# Fitting a minibinder to nitrobenzene nitroreductase

Let's begin with the surface our binder covers on nitrobenzene nitroreductase, an enzyme from Pseudomonadota. It has a proline-rich loop, a helical face studded with arginines, and a hollow lined with aromatic and aliphatic side chains. The binder, 88 residues long, lays its first helix against the loop and its fourth along the arginines and the hollow, then extends a short tail to one of the target's strands.

Here is the target: MPTSPFIDDLIRDRRAKRGFLDQPVSIEMVKDILSAAKYAPSSSNTQPWRCYVITGEARERITTAAVEAYRAAPEGLPPEYPFFPQPLHEPYATRFNSFRGQLGDALGIPRSDITLRRRDVERQFRFFDAPVGLIFTMDRRLEWASFICYGCFLQNIMLAAKGRGLDTCTQVFWSMQHPVLRTELNLPDDQMVVAGMSLGWADNSLPENQMSISKMELEEFTTFVHE

And here is the starting binder: GEIPVEAFLEYWLQIMGQAANSEEQERVIEKMRKLLRRVRKEGLNHDPKTREEARKLFDEFKKAYDKASDDGYTFDLFVADLHISQTI

Backbone model:
């Protein structure tokens, strides 16, 4: 019986991790990951990505500013692009609510505890305590195909990290922090914040890092057309 | 620069549209949709009075949501739960 290719195991094993050990990641390892990830395809090789690697004192400064901004406006700020239609329709609404329930159960936060729930949102703005935060920007004049290309680049980073024993969490929610990021990173006006990513050694003792997330069956998303 | 009113309206309509489950709440959503159309037509993205009107509608929705809750699940809780799940 043939075994699955190593790449398939890597793809299946890569999961968003929402808590990290206080173990450092070398800048050389980050460089190696990004050097591999740059081979992502893009429309006419336009390579729409720009990446900021955030560590050390800059990480502490930026995450402190982001948490303070969130506390001042806990309903959130508008992101630089829409995340969902208004409203999110079926079957996506059911899938979204199911995932939200699983995460809430794993975190163990009582349903009525607004303080603890908001403290958990703040973890996102600390890159889930990962030692490396990444911020991704794109020229705001680019169109929808550039987001497809960006997805390829982000997944390359996630897989390259996983292959080195690291884990990640990609966070579109960082787009809501574009005022903080624009100031702290001196972002050019033509650059919009696409996402952030936490990068580090996952703390796999955490219940939120042990979730089993179901996926559609092949037949739910695939139609074979032979004629 | 300053975040335009249109961006707040679009974002708030997303949140409210996911939360709404009563006629009173839907009426507030419709008021906000009308405001968004006016902002676009009349170029009101940086008008302070329009920004205040937008905030008042958002707060009106929040009150309607909290009033309809029969288990203490507030709109603030709904928003926090929504934010927790904004990862890939």

Nothing I describe comes from a binding experiment; the structures and the outcomes are all computed. Substitutions are always in the binder, and each design is built on, and compared with, the best design so far.

## Helix 4 and the contacts around it

We start with H83F, and the variant is predicted to associate with the target more readily than the starting binder. The histidine hydrogen-bonds to the target's E75 backbone and touches its V121 and F173. Phenylalanine gives up that bond, keeps the packing, and also reaches target Y70, G76 and M176. In such greasy surroundings, a nonpolar ring seems worth more than the hydrogen bond. We carry H83F forward.

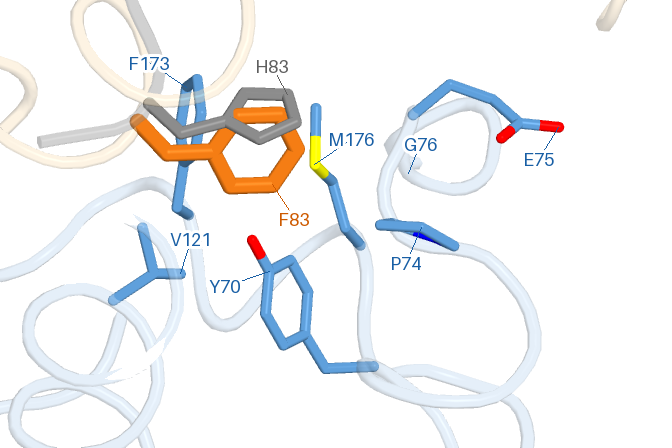
H83F, with the old side chain in gray, the new one in orange, and target residues including Y70, V121, F173 and M176 in blue. Dashes in these pictures mark polar contacts in a single prediction; the text goes by what most predictions agree on, which may be fewer bonds.

Per the model, F78D + I84N probably impairs recognition of the target severely. Binder F78 normally rests on target R100, and binder I84 on target L103, R117 and D120. The variant cannot be placed reliably, so we have no new contacts to inspect. Trading hydrophobic side chains for small polar ones is a plausible cause, but we can't divide the blame.

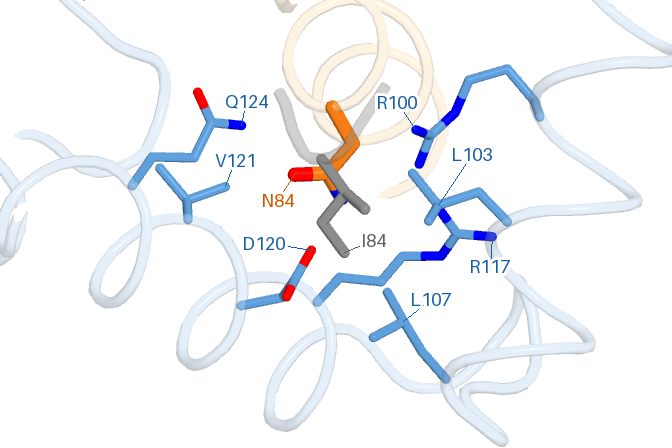
I84N beside target L103, R117, D120 and Q124.

For F8W + Y73W, the computed verdict is a badly impaired binder. Binder F8 lies against L77 and P78 in the target's loop, whereas tryptophan finds no lasting contact, and neighboring binder A7 loses P78 too. At position 73, both rings touch target R111. That points toward excess bulk at position 8, though neither substitution is tested alone.

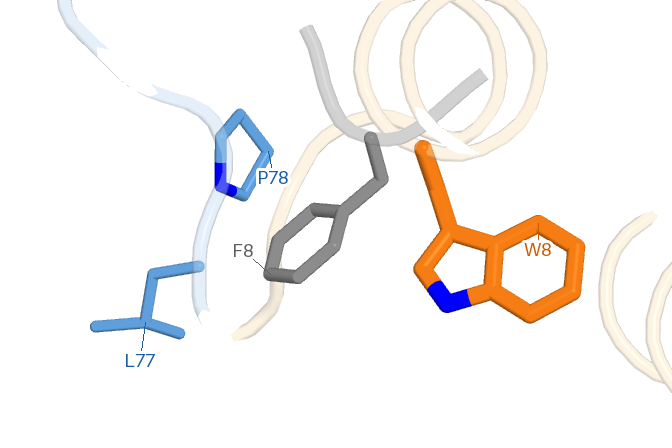
F8W with target L77 and P78.

Y73R + F83M brings a large predicted decrease in binding. It removes the binder's rings from target R111 and from the pocket around target Y70 and F173, and no dependable complex emerges. Arginine could repel R111, and flexible methionine may fill the pocket less well than a flat ring. Either could contribute.

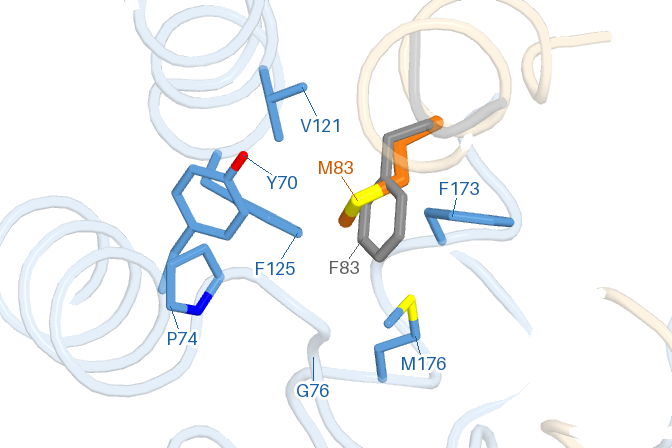
F83M among target Y70, V121, F173 and M176.

## Where helices 1 and 4 meet the target

With Q14M + L82A, the binder is expected to grip the target far worse. Binder Q14 hydrogen-bonds to the backbone of the target's F83 and F84, while binder L82 nestles against target F84 and F96. The variant's position is uncertain. Alanine might leave a gap between those rings, but this pair can't tell us what either change does by itself.

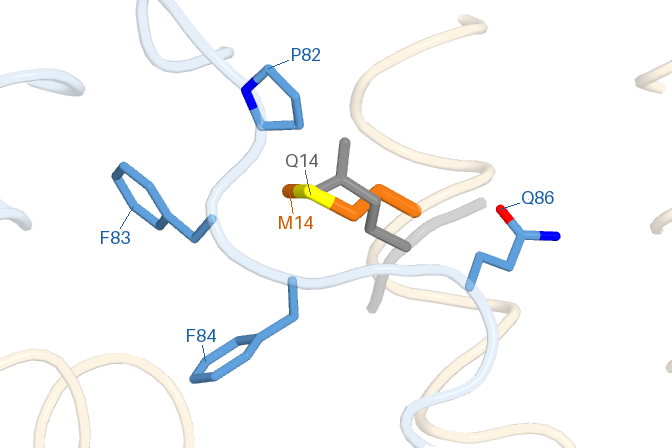
Q14M next to target P82, F83, F84 and Q86.

The E10N + I84Q variant is predicted to associate much less readily. Position 10 makes no persistent contact before or after. Glutamine at 84 forms hydrogen bonds to target R117 and D120, but loses isoleucine's packing on target L103, and binder D76 ends up near the like-charged target E75. The new bonds apparently don't repay the loss of a nonpolar fit.

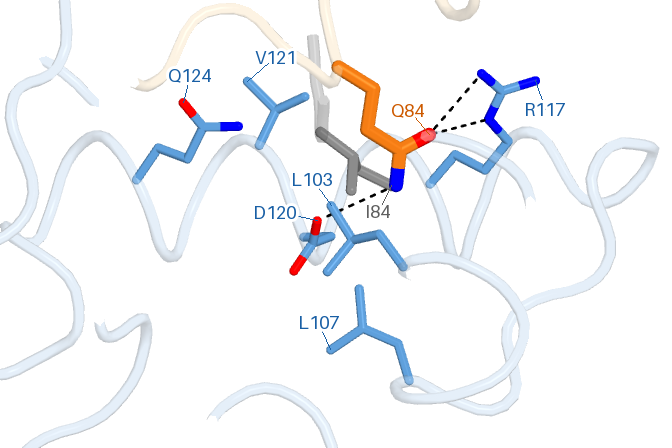
I84Q with target L103, R117, D120 and Q124.

According to the model, Q18F + A80I probably weakens recognition. At binder position 18, contact moves from target F84 to P85 and L88. Isoleucine at 80 keeps alanine's contact with target R117 and adds I114 and R118. That sounds promising, yet the binder's I3, A7 and F8 each lose a contact. The extra bulk may disturb how the whole binder sits.

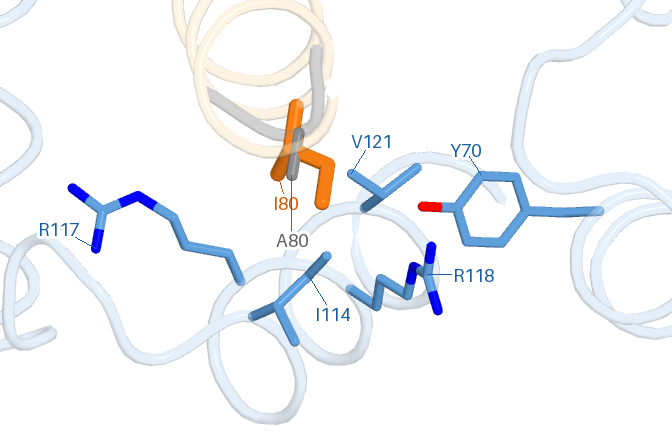
A80I facing target I114, R117 and R118.

## The tail and the end of helix 4

For Q86V, the predicted verdict is an equivalent binder. Like the glutamine, valine touches target F84 and F173, and it adds F96, while binder T87 loses target F128. This tail position evidently tolerates a nonpolar side chain, with gains and losses perhaps cancelling. The best design so far still has only H83F.

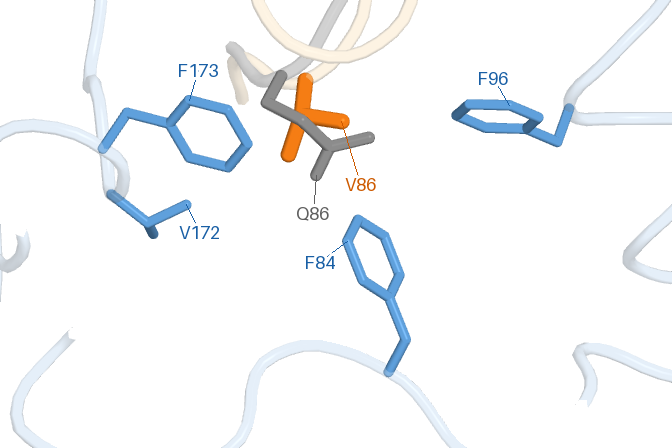
Q86V among target F84, F96, V172 and F173.

Computed binding falls steeply with F78I + F83V. Isoleucine at 78 no longer holds target R100, and valine at 83 retains only target M176 from the pocket that phenylalanine fills. The whole binder shifts. Both replacements are hydrophobic, so I infer that greasiness alone is insufficient: size and shape matter at one or both positions.

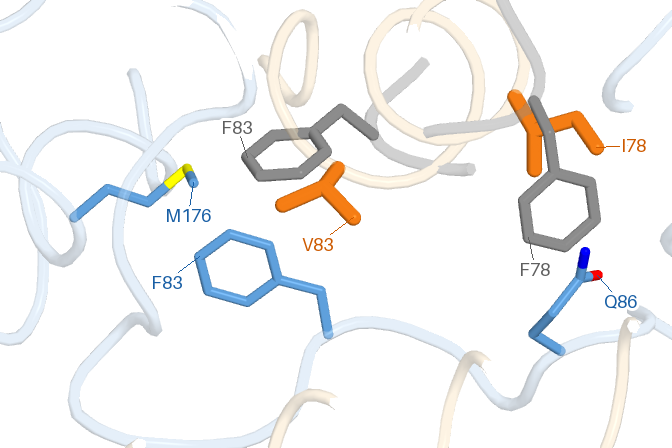
F83V and F78I with target F83, Q86 and M176, the old binder laid onto the new pose.

With Q86M + I88Q, the modelled grip is much poorer. Binder residue 86 leaves target F84 and F173 for Q124, F128 and Q171. Residue 88 loses its backbone pairing with target T170 and turns to R14 and F99. The tail has rearranged, and losing its anchor on the strand may be the cost, although the two substitutions aren't separated here.

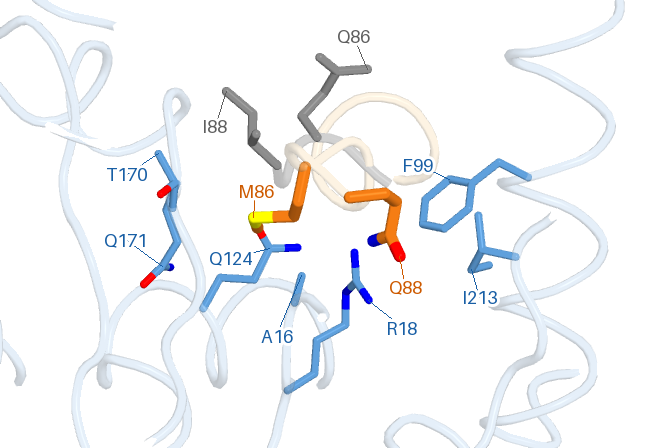
Q86M and I88Q with target residues including F99, Q124, T170 and Q171.

## The charged rim and its neighbors

Now take D81Y, which is predicted to associate far less readily. Binder D81 makes a salt bridge with target R117; with tyrosine, the model finds no convincing arrangement. Since this is a lone substitution, we can pin the result on position 81. Presumably the arginine-rich face favors a compact acid over a large neutral ring.

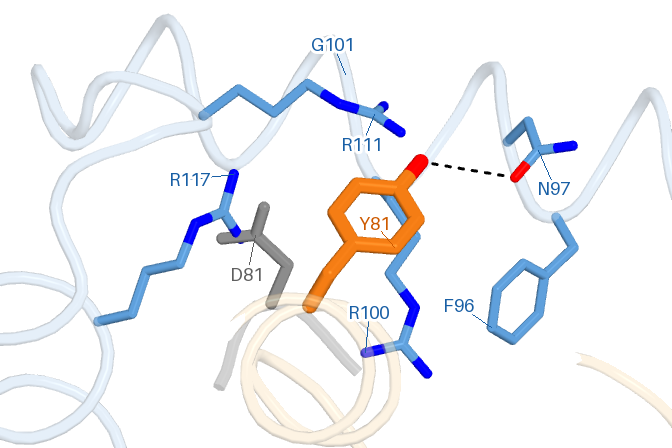
D81Y near target F96, R100, R111 and R117.

Per the model, I84F probably impairs recognition. Phenylalanine keeps target L103 and reaches L107, but gives up isoleucine's contacts with R117 and D120, along with the backbone hydrogen bond to target Q124. The ring seems to fit this spot awkwardly. Together with the earlier polar replacements, this suggests a preference for a medium-sized aliphatic side chain.

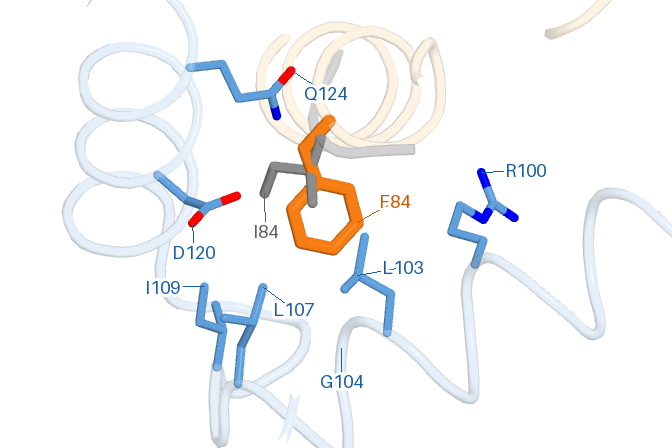
I84F beside target L103, L107, D120 and Q124.

R55H earns a computed verdict of a severely impaired binder. From helix 3, the binder's arginine forms a salt bridge with target E75. Histidine, shorter and mostly uncharged, makes no stable contact, and binder F8 also comes away from target L77 and P78. The bridge may help hold the binder against that whole loop.

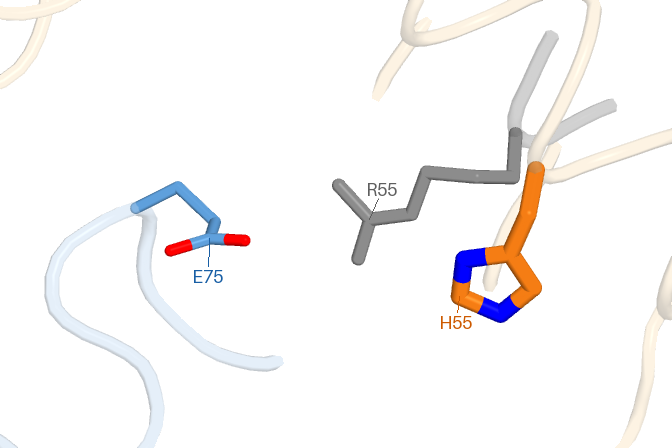
R55H opposite target E75.

For L77S, the predicted change in binding is a decrease. The binder's leucine covers target S112 and I114, whereas serine only grazes R111, I114 and R117. Contacts near the binder's N-terminus are lost too. Serine is probably too short to engage this ridge, either by packing or by hydrogen bonding.

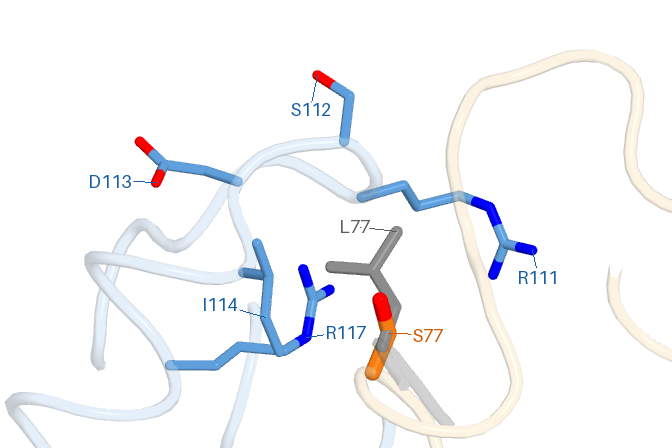
L77S with target R111, S112, I114 and R117.

With L77N + V79I, the binder is expected to grip the target better. Asparagine at 77 still packs on target I114, and now also lies against R117 and hydrogen-bonds to it. Isoleucine at 79 touches target E75, as valine does. A polar residue can thus work at 77, perhaps provided it reaches a partner, though the credit belongs to the pair. Both join H83F in the best design so far.

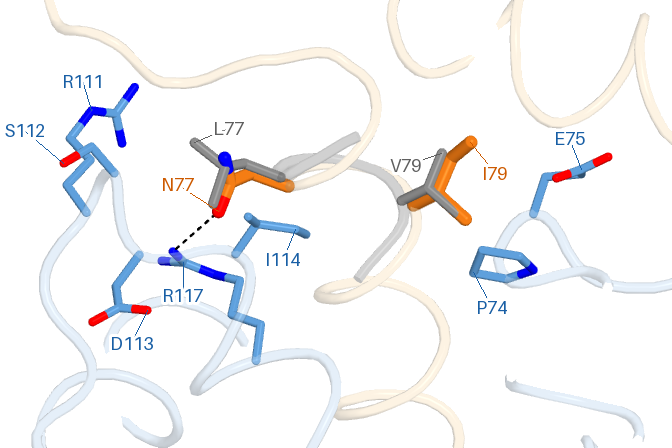
L77N and V79I with target residues including E75, I114 and R117.

## Around the target's phenylalanines

The L13K + F83I variant is predicted to associate much less readily. Binder L13 leans on target Q86, and binder F83 fills its pocket, now touching target F125 as well. The variant has no trustworthy placement. Lysine may contribute, but notice that methionine, valine and isoleucine at 83 all fare poorly, each alongside another substitution.

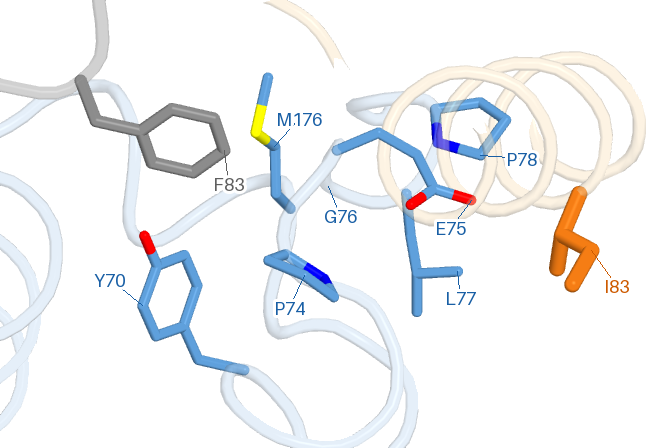
F83I near target Y70, G76 and M176, the variant laid onto the earlier design's pose.

In the model, Q18L probably harms recognition greatly. Binder Q18 sits against target F84 and L88, so leucine looks like a reasonable match, yet no reliable complex is found. The contacts don't explain this result. We can only note that the design with phenylalanine here also falls short.

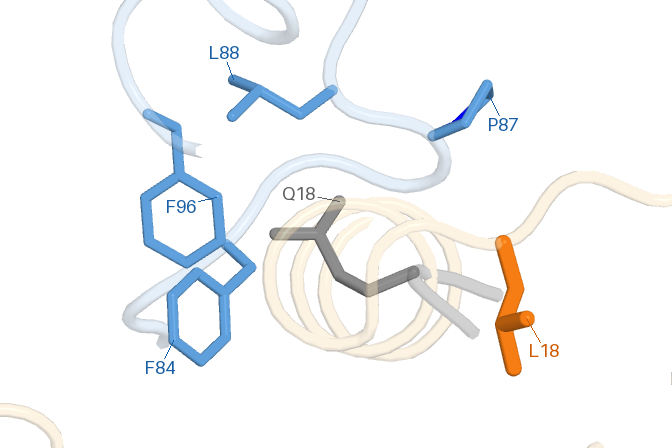
Q18L near target F84, P87, L88 and F96, the variant laid onto the earlier design's pose.

For Q14M + Q86M, the predicted verdict is an improved binder. Methionine at 14 gives up glutamine's hydrogen bonds and packs on the target's F83 and F84. Methionine at 86 keeps target F84 and F173 and adds target F83, F96 and V172. Flexible, nonpolar chains plausibly mold to this cluster of rings from both the helix and the tail. Each substitution has appeared in a much poorer design, with a different partner and background, so a failed pair needn't condemn both members. We keep both.

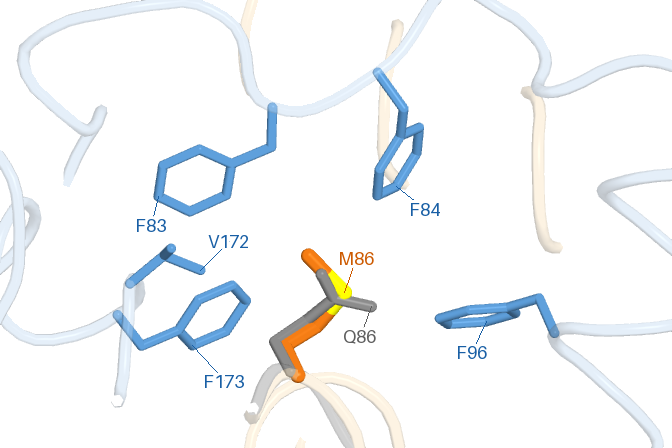
Q86M among target F83, F84, F96, V172 and F173.

## The interface as a whole

The best design overall carries Q14M + L77N + V79I + H83F + Q86M. It is predicted to bind far better than the starting design, and its interface is modelled with confidence.

Here is its sequence: GEIPVEAFLEYWLMIMGQAANSEEQERVIEKMRKLLRRVRKEGLNHDPKTREEARKLFDEFKKAYDKASDDGYTFDNFIADLFISMTI

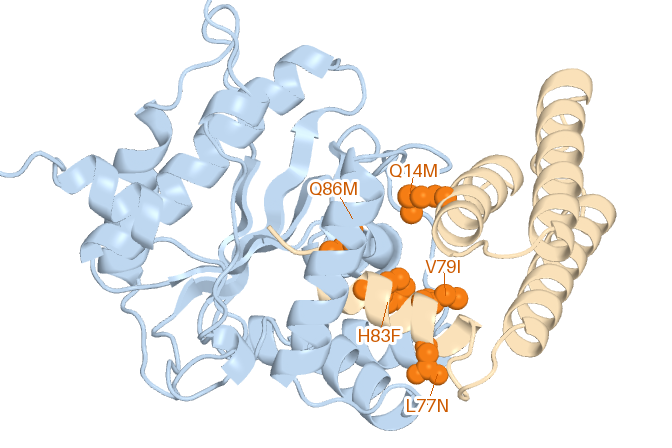
The final complex, with the target in pale blue, the binder in pale orange, and side chains that differ from the start as orange spheres.

So what does this target want? The predictions favor a nonpolar center: phenylalanine at binder position 83, in the pocket of target Y70, V121, F173 and M176, and isoleucine at 84, against target L103. They favor methionines at binder positions 14 and 86, as a pair, around the target's F83 and F84.

At the rim, they favor complementary charges, with binder R55 facing target E75 and binder D81 facing target R117. Position 77 seems to need enough reach to engage the ridge at target I114, which asparagine supplies in a design that also has isoleucine at 79. On less direct evidence, keep binder F8 on the proline-rich loop, F78 on target R100, L82 among the aromatic rings, and I88 paired with target T170.

The predictions argue against breaking the salt bridges at binder positions 55 and 81, replacing the ring at 83 with a nonaromatic chain, putting a polar or aromatic residue at 84, shrinking 77 to serine, or swapping glutamine 18 for leucine. And when a larger side chain picks up local contacts, check what the rest of the binder gives up in return.